# Replacements in a nanobody against MutT

A glutamate on a strand of the target, DNA mismatch repair protein MutT from Planctomycetota, meets the starting nanobody through charge, hydrogen bonding and side-chain packing at once. Beside it lies a helix with exposed leucines and polar flanks.

Target sequence: MAAPKPIRRAWKFCPRCGTAVARTGRNPFRCGACGFSHYFAPVAAVGSILTDSAGQVLLLVRAKDPGKGLYGLPGGFVDAGETIEQALRREVLEEIGLQVRSHHYLASFPNEYAWNGFVLPVTDVFFVVEVESFADMRAVDGEITGWKFCRPGRRELNRMAFLSNRLALELYLQQTRAK

Starting nanobody: QVQLQESGGGLVQAGGSLRLSCAASGRISDFKFLGWYRQAPGKEREFVATILGGDLIHYADSVKGRFTISRDNAKNTVYLQMNSLKPEDTAVYYCAASESLLGMAIGNPDYPGNYWGQGTQVTVSS

Co-folded model of the target and the binder:
Amino acid sequence: MAAPKPIRRAWKFCPRCGTAVARTGRNPFRCGACGFSHYFAPVAAVGSILTDSAGQVLLLVRAKDPGKGLYGLPGGFVDAGETIEQALRREVLEEIGLQVRSHHYLASFPNEYAWNGFVLPVTDVFFVVEVESFADMRAVDGEITGWKFCRPGRRELNRMAFLSNRLALELYLQQTRAK
Amino acid sequence: QVQLQESGGGLVQAGGSLRLSCAASGRISDFKFLGWYRQAPGKEREFVATILGGDLIHYADSVKGRFTISRDNAKNTVYLQMNSLKPEDTAVYYCAASESLLGMAIGNPDYPGNYWGQGTQVTVSS
């Protein structure tokens, strides 16, 4: 199976003037005919490390590709017009129905997201998150098929869908133990 | 197409040290991921250490403080310095490189676009 291509290679025509692009994939894109240019920036995304009162971490089971059936952390892409923190609150609410009480920045890592035969570059921003309550927790809109509270070990880490999520989780575990 | 070749494995007593090398046939500065995985008998391949982009270094919890990953772009070589070795570190160690971050979380050797060495055995006796 061939690896998916960077999204910048999907730009076969200039989006302003329609001129065909002889050589795809340049960043920035620059149209030789009309001078239009565009920088392919990474998509911003958030991820959250939520713990219960026993210190166990919430892992979600992904419903869809990329990484269907593997573990993920609650989160998603930042929408236009949002702060990183607004996206964090929205995604936790949208995926599992919970209200964020507080959050603290943990780290950021590069990621890639397979989408429609292409790869989107992503910058994942991770937070340690406390929610008001887990009482109303539920899977929302088919984004996940289940969840697990655990003290993540090698088995769980080896089943993380994204390298960025695994690295953030390992960093959290290392920092928590060192305190 | 890039080829990776590990060296430096062997038998060592607990508490000892080894330095693994991974020579690449192409420029390692072109990769988004450079790293090491290991696989013990009967177990899944597990992440050990990585260099992301230029200088972001991350270690698995089980090796942090004992192992050091580094690279020499001029020699196209990635290193793993392993100190304070334990019997639990016994495994085949694999060098990995990728132009993509896809599939690296689980260390899948069959994932397209990932390059792997053939591995080098490290055995730590008690």

All structures are models, and computation, not measurement, decides whether a replacement helps, hurts or leaves binding alone. Numbering runs sequentially along each chain, with no antibody scheme. Each trial alters the incumbent, the best binder so far.

## Trial 1: K32->Y

Predicted affinity falls sharply with K32->Y. This CDR1 lysine forms a salt bridge with target E112, the strand glutamate. Tyrosine cannot supply that charge, which may be why the variant has no reliable placement on the target.

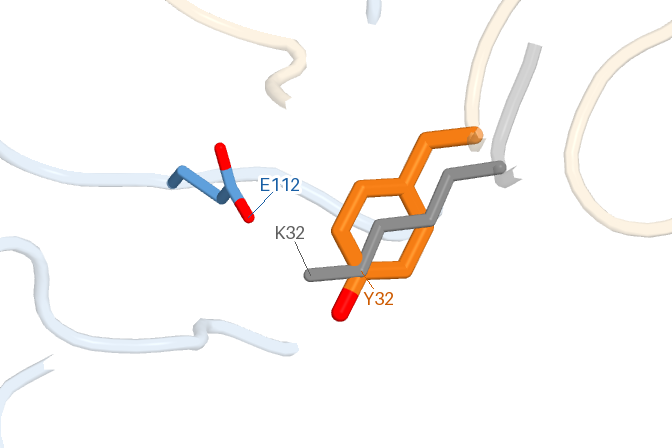
K32->Y beside target E112, with the old side chain gray, the new one orange and the target blue. In every panel, a dashed line is a polar contact in that particular model; the text counts only contacts that most of the models share.

## Trial 2: H58->M

H58->M leaves computed binding about level and is not kept. The CDR2 histidine touches target L167 and L171 and hydrogen-bonds to E170, whereas methionine lies against target F109 and L167. Elsewhere, binder D61 gains a backbone hydrogen bond to target E170, and binder I106 meets target N158. Gains and losses appear to cancel.

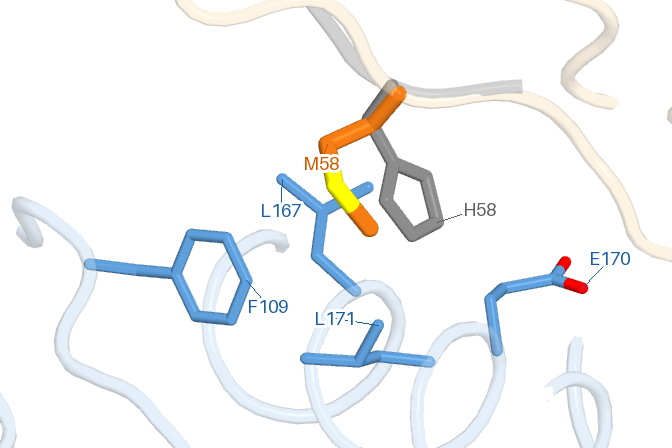
H58->M among target F109, L167, E170 and L171.

## Trial 3: G113->A

G113->A is predicted to weaken binding greatly. The CDR3 glycine only grazes target A3, yet the variant yields no dependable complex. Contacts do not explain this; the loop may need glycine's backbone freedom.

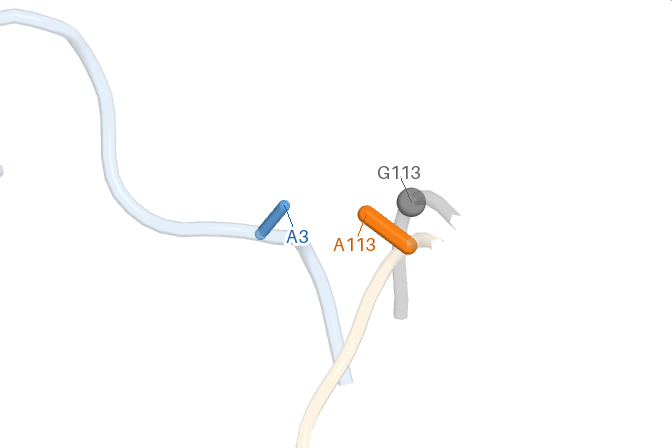
G113->A laid onto the incumbent's pose, near target A3.

## Trial 4: Y59->W + A105->V

The pair Y59->W + A105->V is far inferior by the score. In the incumbent, CDR2 Y59 makes a backbone hydrogen bond to target Q174, and CDR3 A105 nestles against target F162 and L163. The variant's position is uncertain. Both replacements add bulk, so crowding is plausible, but neither can be singled out.

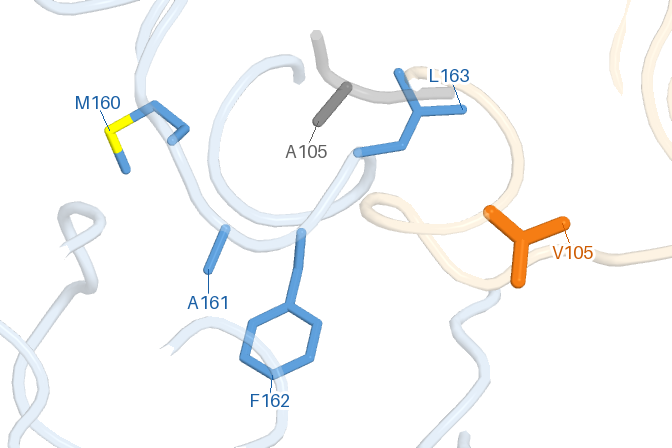
A105->V laid onto the incumbent's pose, with target M160, A161, F162 and L163.

## Trial 5: L52->I + L101->I

Computed binding goes down steeply with L52->I + L101->I. CDR2 L52 rests on target P110, while CDR3 L101 runs along target P110, N111 and E112, with a backbone hydrogen bond to the last. No convincing arrangement emerges for the variant. Isoleucine stays hydrophobic but branches nearer the backbone, suggesting that shape matters at one or both sites.

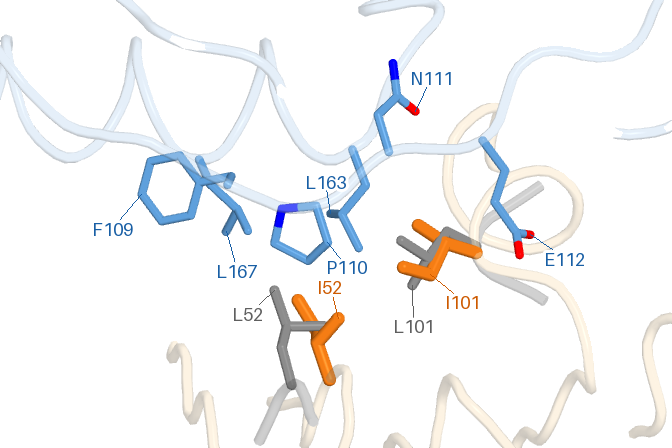
L52->I and L101->I with target F109, P110, N111, E112, L163 and L167.

## Trial 6: L52->I + P112->D

With L52->I + P112->D, predicted affinity falls. Binder residue 52 shifts from target P110 to L163. The CDR3 proline covers target M1, A2 and A3, but aspartate retains only M1, and binder L102 loses target V119. Either replacement could be responsible. Since a complex is still modelled with I52, L101->I becomes the likelier source of the previous trial's disruption.

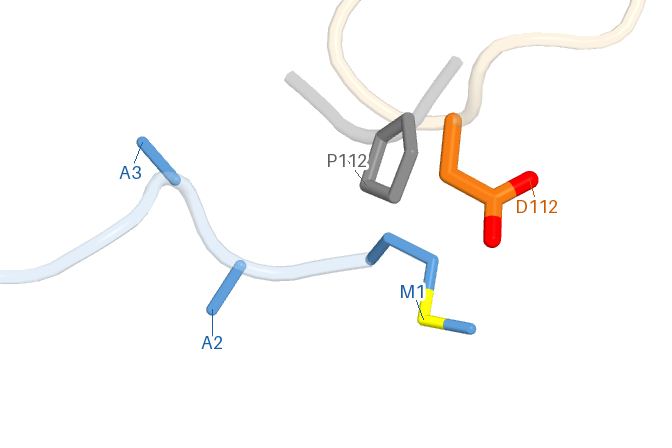
P112->D beside target M1, A2 and A3.

## Trial 7: L101->Y + L102->Y

A large drop in computed binding follows L101->Y + L102->Y. These CDR3 leucines span target P110 to E112, with binder L102 also reaching target A114 and V119. The variant cannot be placed with confidence, perhaps because larger, rigid rings fit poorly along the strand.

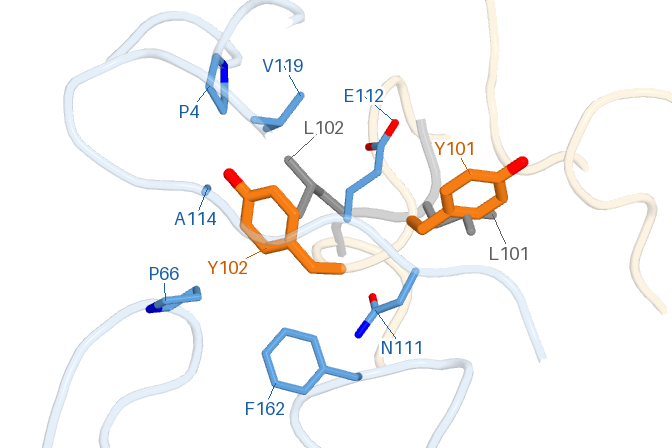
L101->Y and L102->Y near target N111, E112, A114, V119 and F162.

## Trial 8: L101->G

L101->G is much inferior by the score. Glycine removes the side chain that lies along target P110, N111 and E112, and the binding mode becomes unclear. It could in principle keep the backbone hydrogen bond, so lost packing or a looser loop is the probable cost.

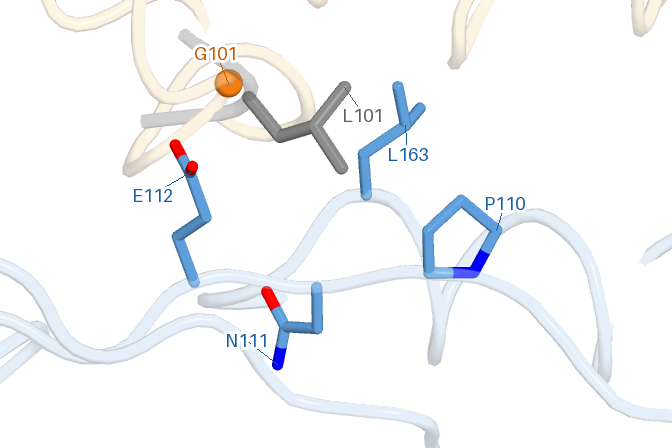
L101->G with target P110, N111, E112 and L163.

## Trial 9: L101->D

Predicted affinity falls a long way with L101->D. No trustworthy complex results. In leucine's place, aspartate would partly bury a negative charge beside target E112, a likely penalty on top of the missing hydrophobic contact.

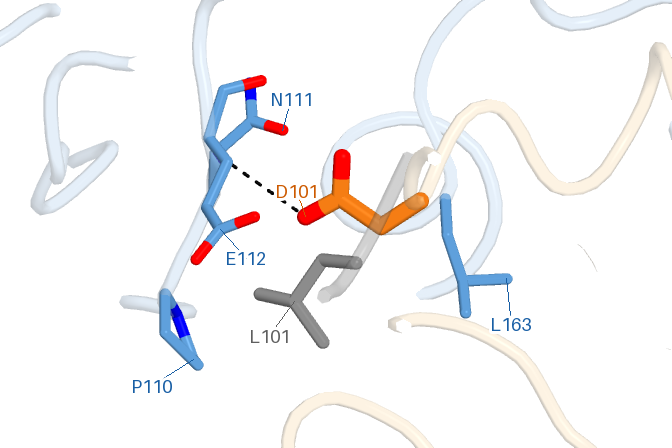
L101->D with target P110, N111, E112 and L163.

## Trial 10: L102->Y

On its own, L102->Y is predicted to weaken binding severely. Leucine's contacts with target E112, A114 and V119 give way to an unresolved interface. This replacement does harm even with binder L101 intact, possibly because the ring is too bulky.

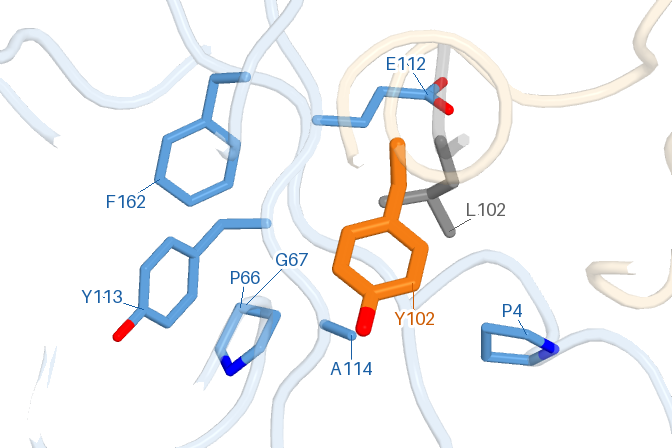
L102->Y near target P4, P66, E112, Y113, A114 and F162.

## Trial 11: S100->T + G113->D

S100->T + G113->D sends computed binding far down. CDR3 S100 hydrogen-bonds to target E112, binder G113 brushes target A3, and the variant has no well-defined placement. A need for glycine would fit both this result and G113->A, although threonine's extra methyl may also contribute.

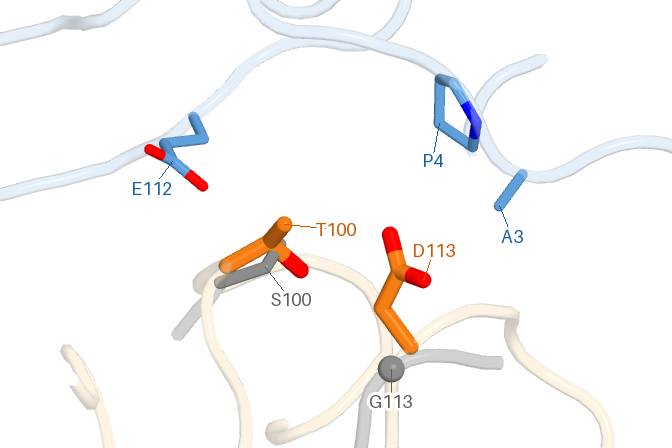
S100->T and G113->D with target A3, P4 and E112.

## Trial 12: A105->Q

A105->Q is inferior by the score. Glutamine touches target A161 and F162, giving up alanine's contact with target L163. Binder E44 gains a hydrogen bond to target N158, and binder K43 escapes the like charge of target R154, but these do not compensate. A long polar side chain seems ill suited to this hydrophobic spot.

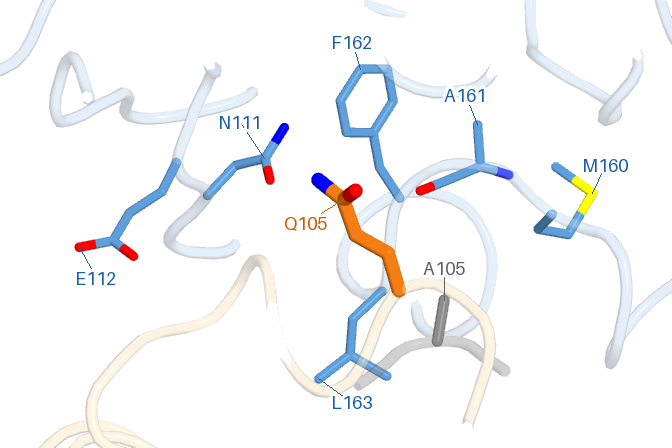
A105->Q near target M160, A161, F162 and L163.

## Trial 13: I106->S

Predicted affinity rises with I106->S, and the variant becomes the incumbent. The CDR3 isoleucine only skims target N158, R159 and M160; serine lightly meets target N158 and R166. Binder L102 also loses target V119, so contacts offer little explanation. A small hydroxyl side chain may suit these polar surroundings better than a poorly buried hydrophobe.

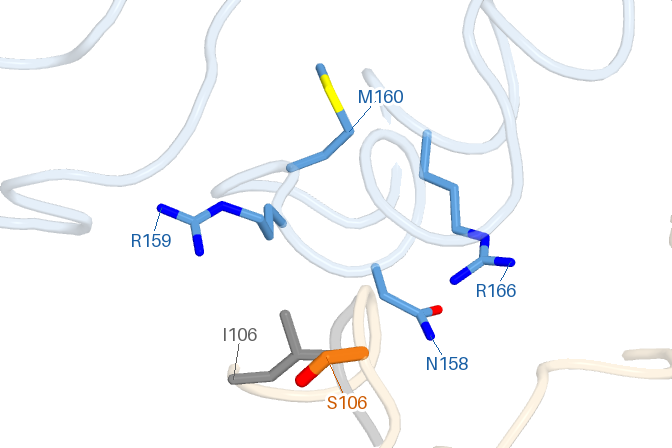
I106->S with target N158, R159, M160 and R166.

## Trial 14: L56->F

Computed binding is essentially unchanged by L56->F, so the incumbent stays. Either side chain at this CDR2 position leans on target F109. Neither the aromatic ring nor a new backbone hydrogen bond between binder D61 and target E170 brings an evident net benefit.

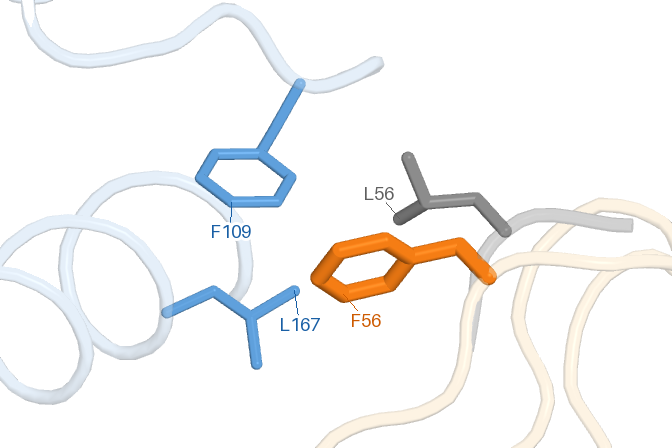
L56->F beside target F109 and L167.

## Trial 15: F33->Y + S106->T

Together, F33->Y + S106->T are predicted to weaken binding greatly. CDR1 residue 33 still touches target L163, while threonine makes only glancing contact with target L70 and N158 to M160. Binder Y59 loses its backbone hydrogen bond to target Q174, though binder K43 moves clear of target R154. A hydroxyl beside leucine, or renewed branching at 106, might be the cost; the trial does not separate them.

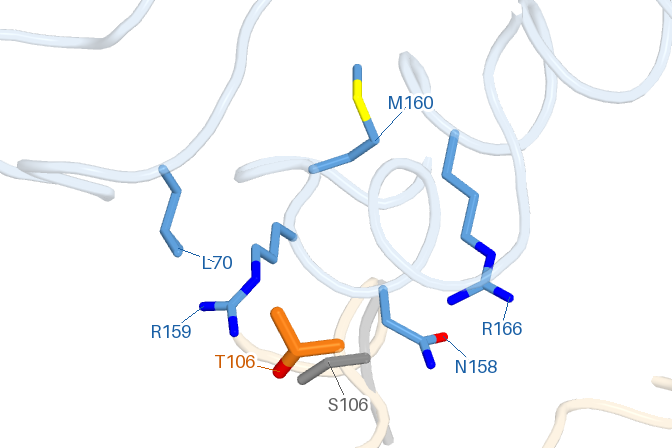
S106->T with target L70, N158, R159, M160 and R166.

## Trial 16: H58->M + Y59->N

H58->M + Y59->N is far superior by the score, and both replacements join S106 in the incumbent. Methionine again trades target E170 and L171 for F109 while keeping L167, and asparagine preserves the backbone hydrogen bond to target Q174. Binder D61 gains contact with target L173 and backbone-mediated hydrogen bonds with target E170 and Q174, while binder K64 loses its hydrogen bond to that glutamine.

The framework appears to sit more closely on the helix. H58->M alone is neutral in the starting design, which points to Y59->N or the combination, but N59 is untested alone and S106 is now present too.

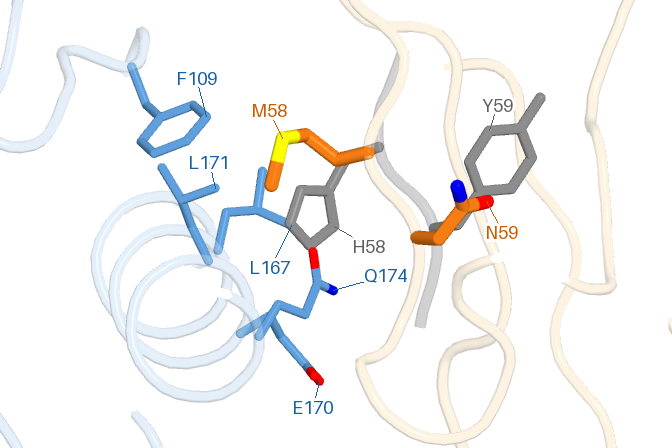
H58->M and Y59->N with target F109, L167, E170, L171 and Q174.

## Trial 17: F33->K + S100->N

Computed binding goes down heavily with F33->K + S100->N. Lysine still reaches target L163 but brings charge to a hydrophobic contact, a plausible penalty. Binder S100 by now only grazes target E112, and asparagine adds merely faint contact with target A3 and P4. Binder K32 gains packing against target E112, while binder D61 loses target L173 and its bond to the Q174 backbone. Neither replacement is isolated.

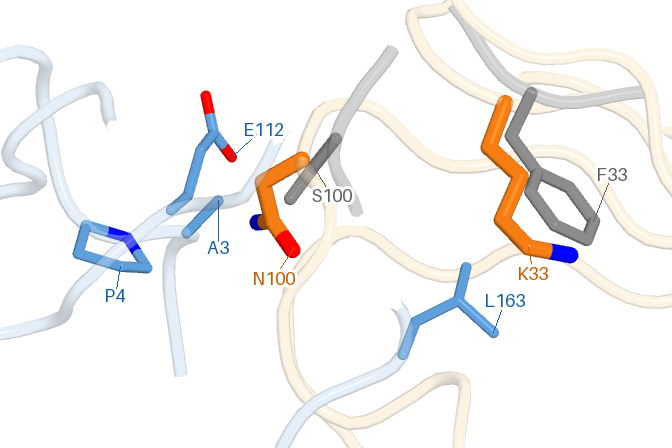
F33->K and S100->N with target A3, P4, E112 and L163.

## Trial 18: A105->W

Predicted affinity falls steeply with A105->W. The incumbent's alanine fits against target F162 and L163 and makes a backbone hydrogen bond to target R166. Tryptophan leaves the complex poorly determined. Limited room would account for this and fit the glutamine and valine variants too.

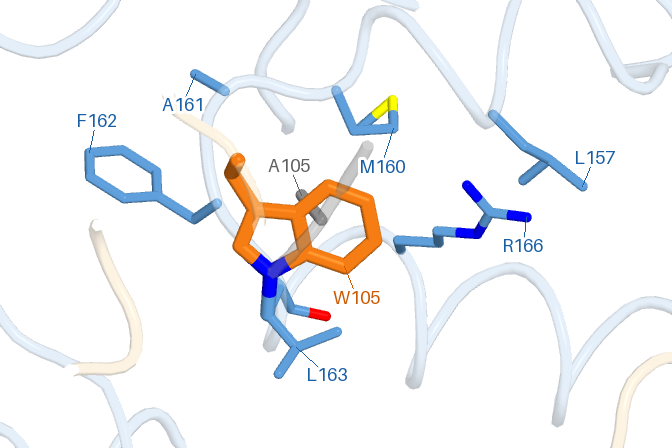
A105->W among target L157, M160, A161, F162, L163 and R166.

## The final design

The best design comes from trial 16 and carries H58->M + Y59->N + I106->S. Its predicted binding is far stronger than that of the start, and its interface is modelled with confidence.

Final sequence: QVQLQESGGGLVQAGGSLRLSCAASGRISDFKFLGWYRQAPGKEREFVATILGGDLIMNADSVKGRFTISRDNAKNTVYLQMNSLKPEDTAVYYCAASESLLGMASGNPDYPGNYWGQGTQVTVSS

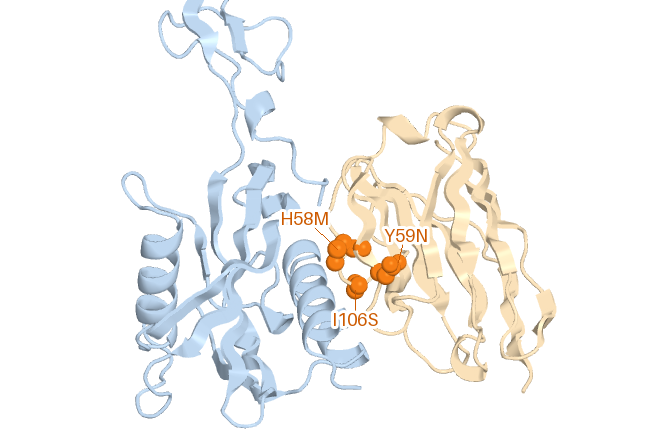
The final complex, with the target pale blue, the binder pale orange and the side chains changed from the start as orange spheres.

## What this target wants

Along target P110 to E112, the predictions favor a binder with a positive charge at 32 and leucines at 101 and 102. Against target F162 and L163, they favor a small alanine at 105 and retaining phenylalanine at 33, although 33 is varied only in pairs. Serine is preferred to isoleucine at binder 106.

Around target F109 and L167, the favored design presents hydrophobic side chains at 52, 56 and 58, with leucine or phenylalanine serving at 56 and M58 paired with N59. The framework also contributes modelled contacts, none tested directly: binder F47 meets target R166 and L167, and binder E44, E46 and D61 pair with target R159, R154 and R177, respectively.

The predictions argue against giving up binder K32 or G113, enlarging 105, placing glycine or aspartate at 101, or putting tyrosine at 102.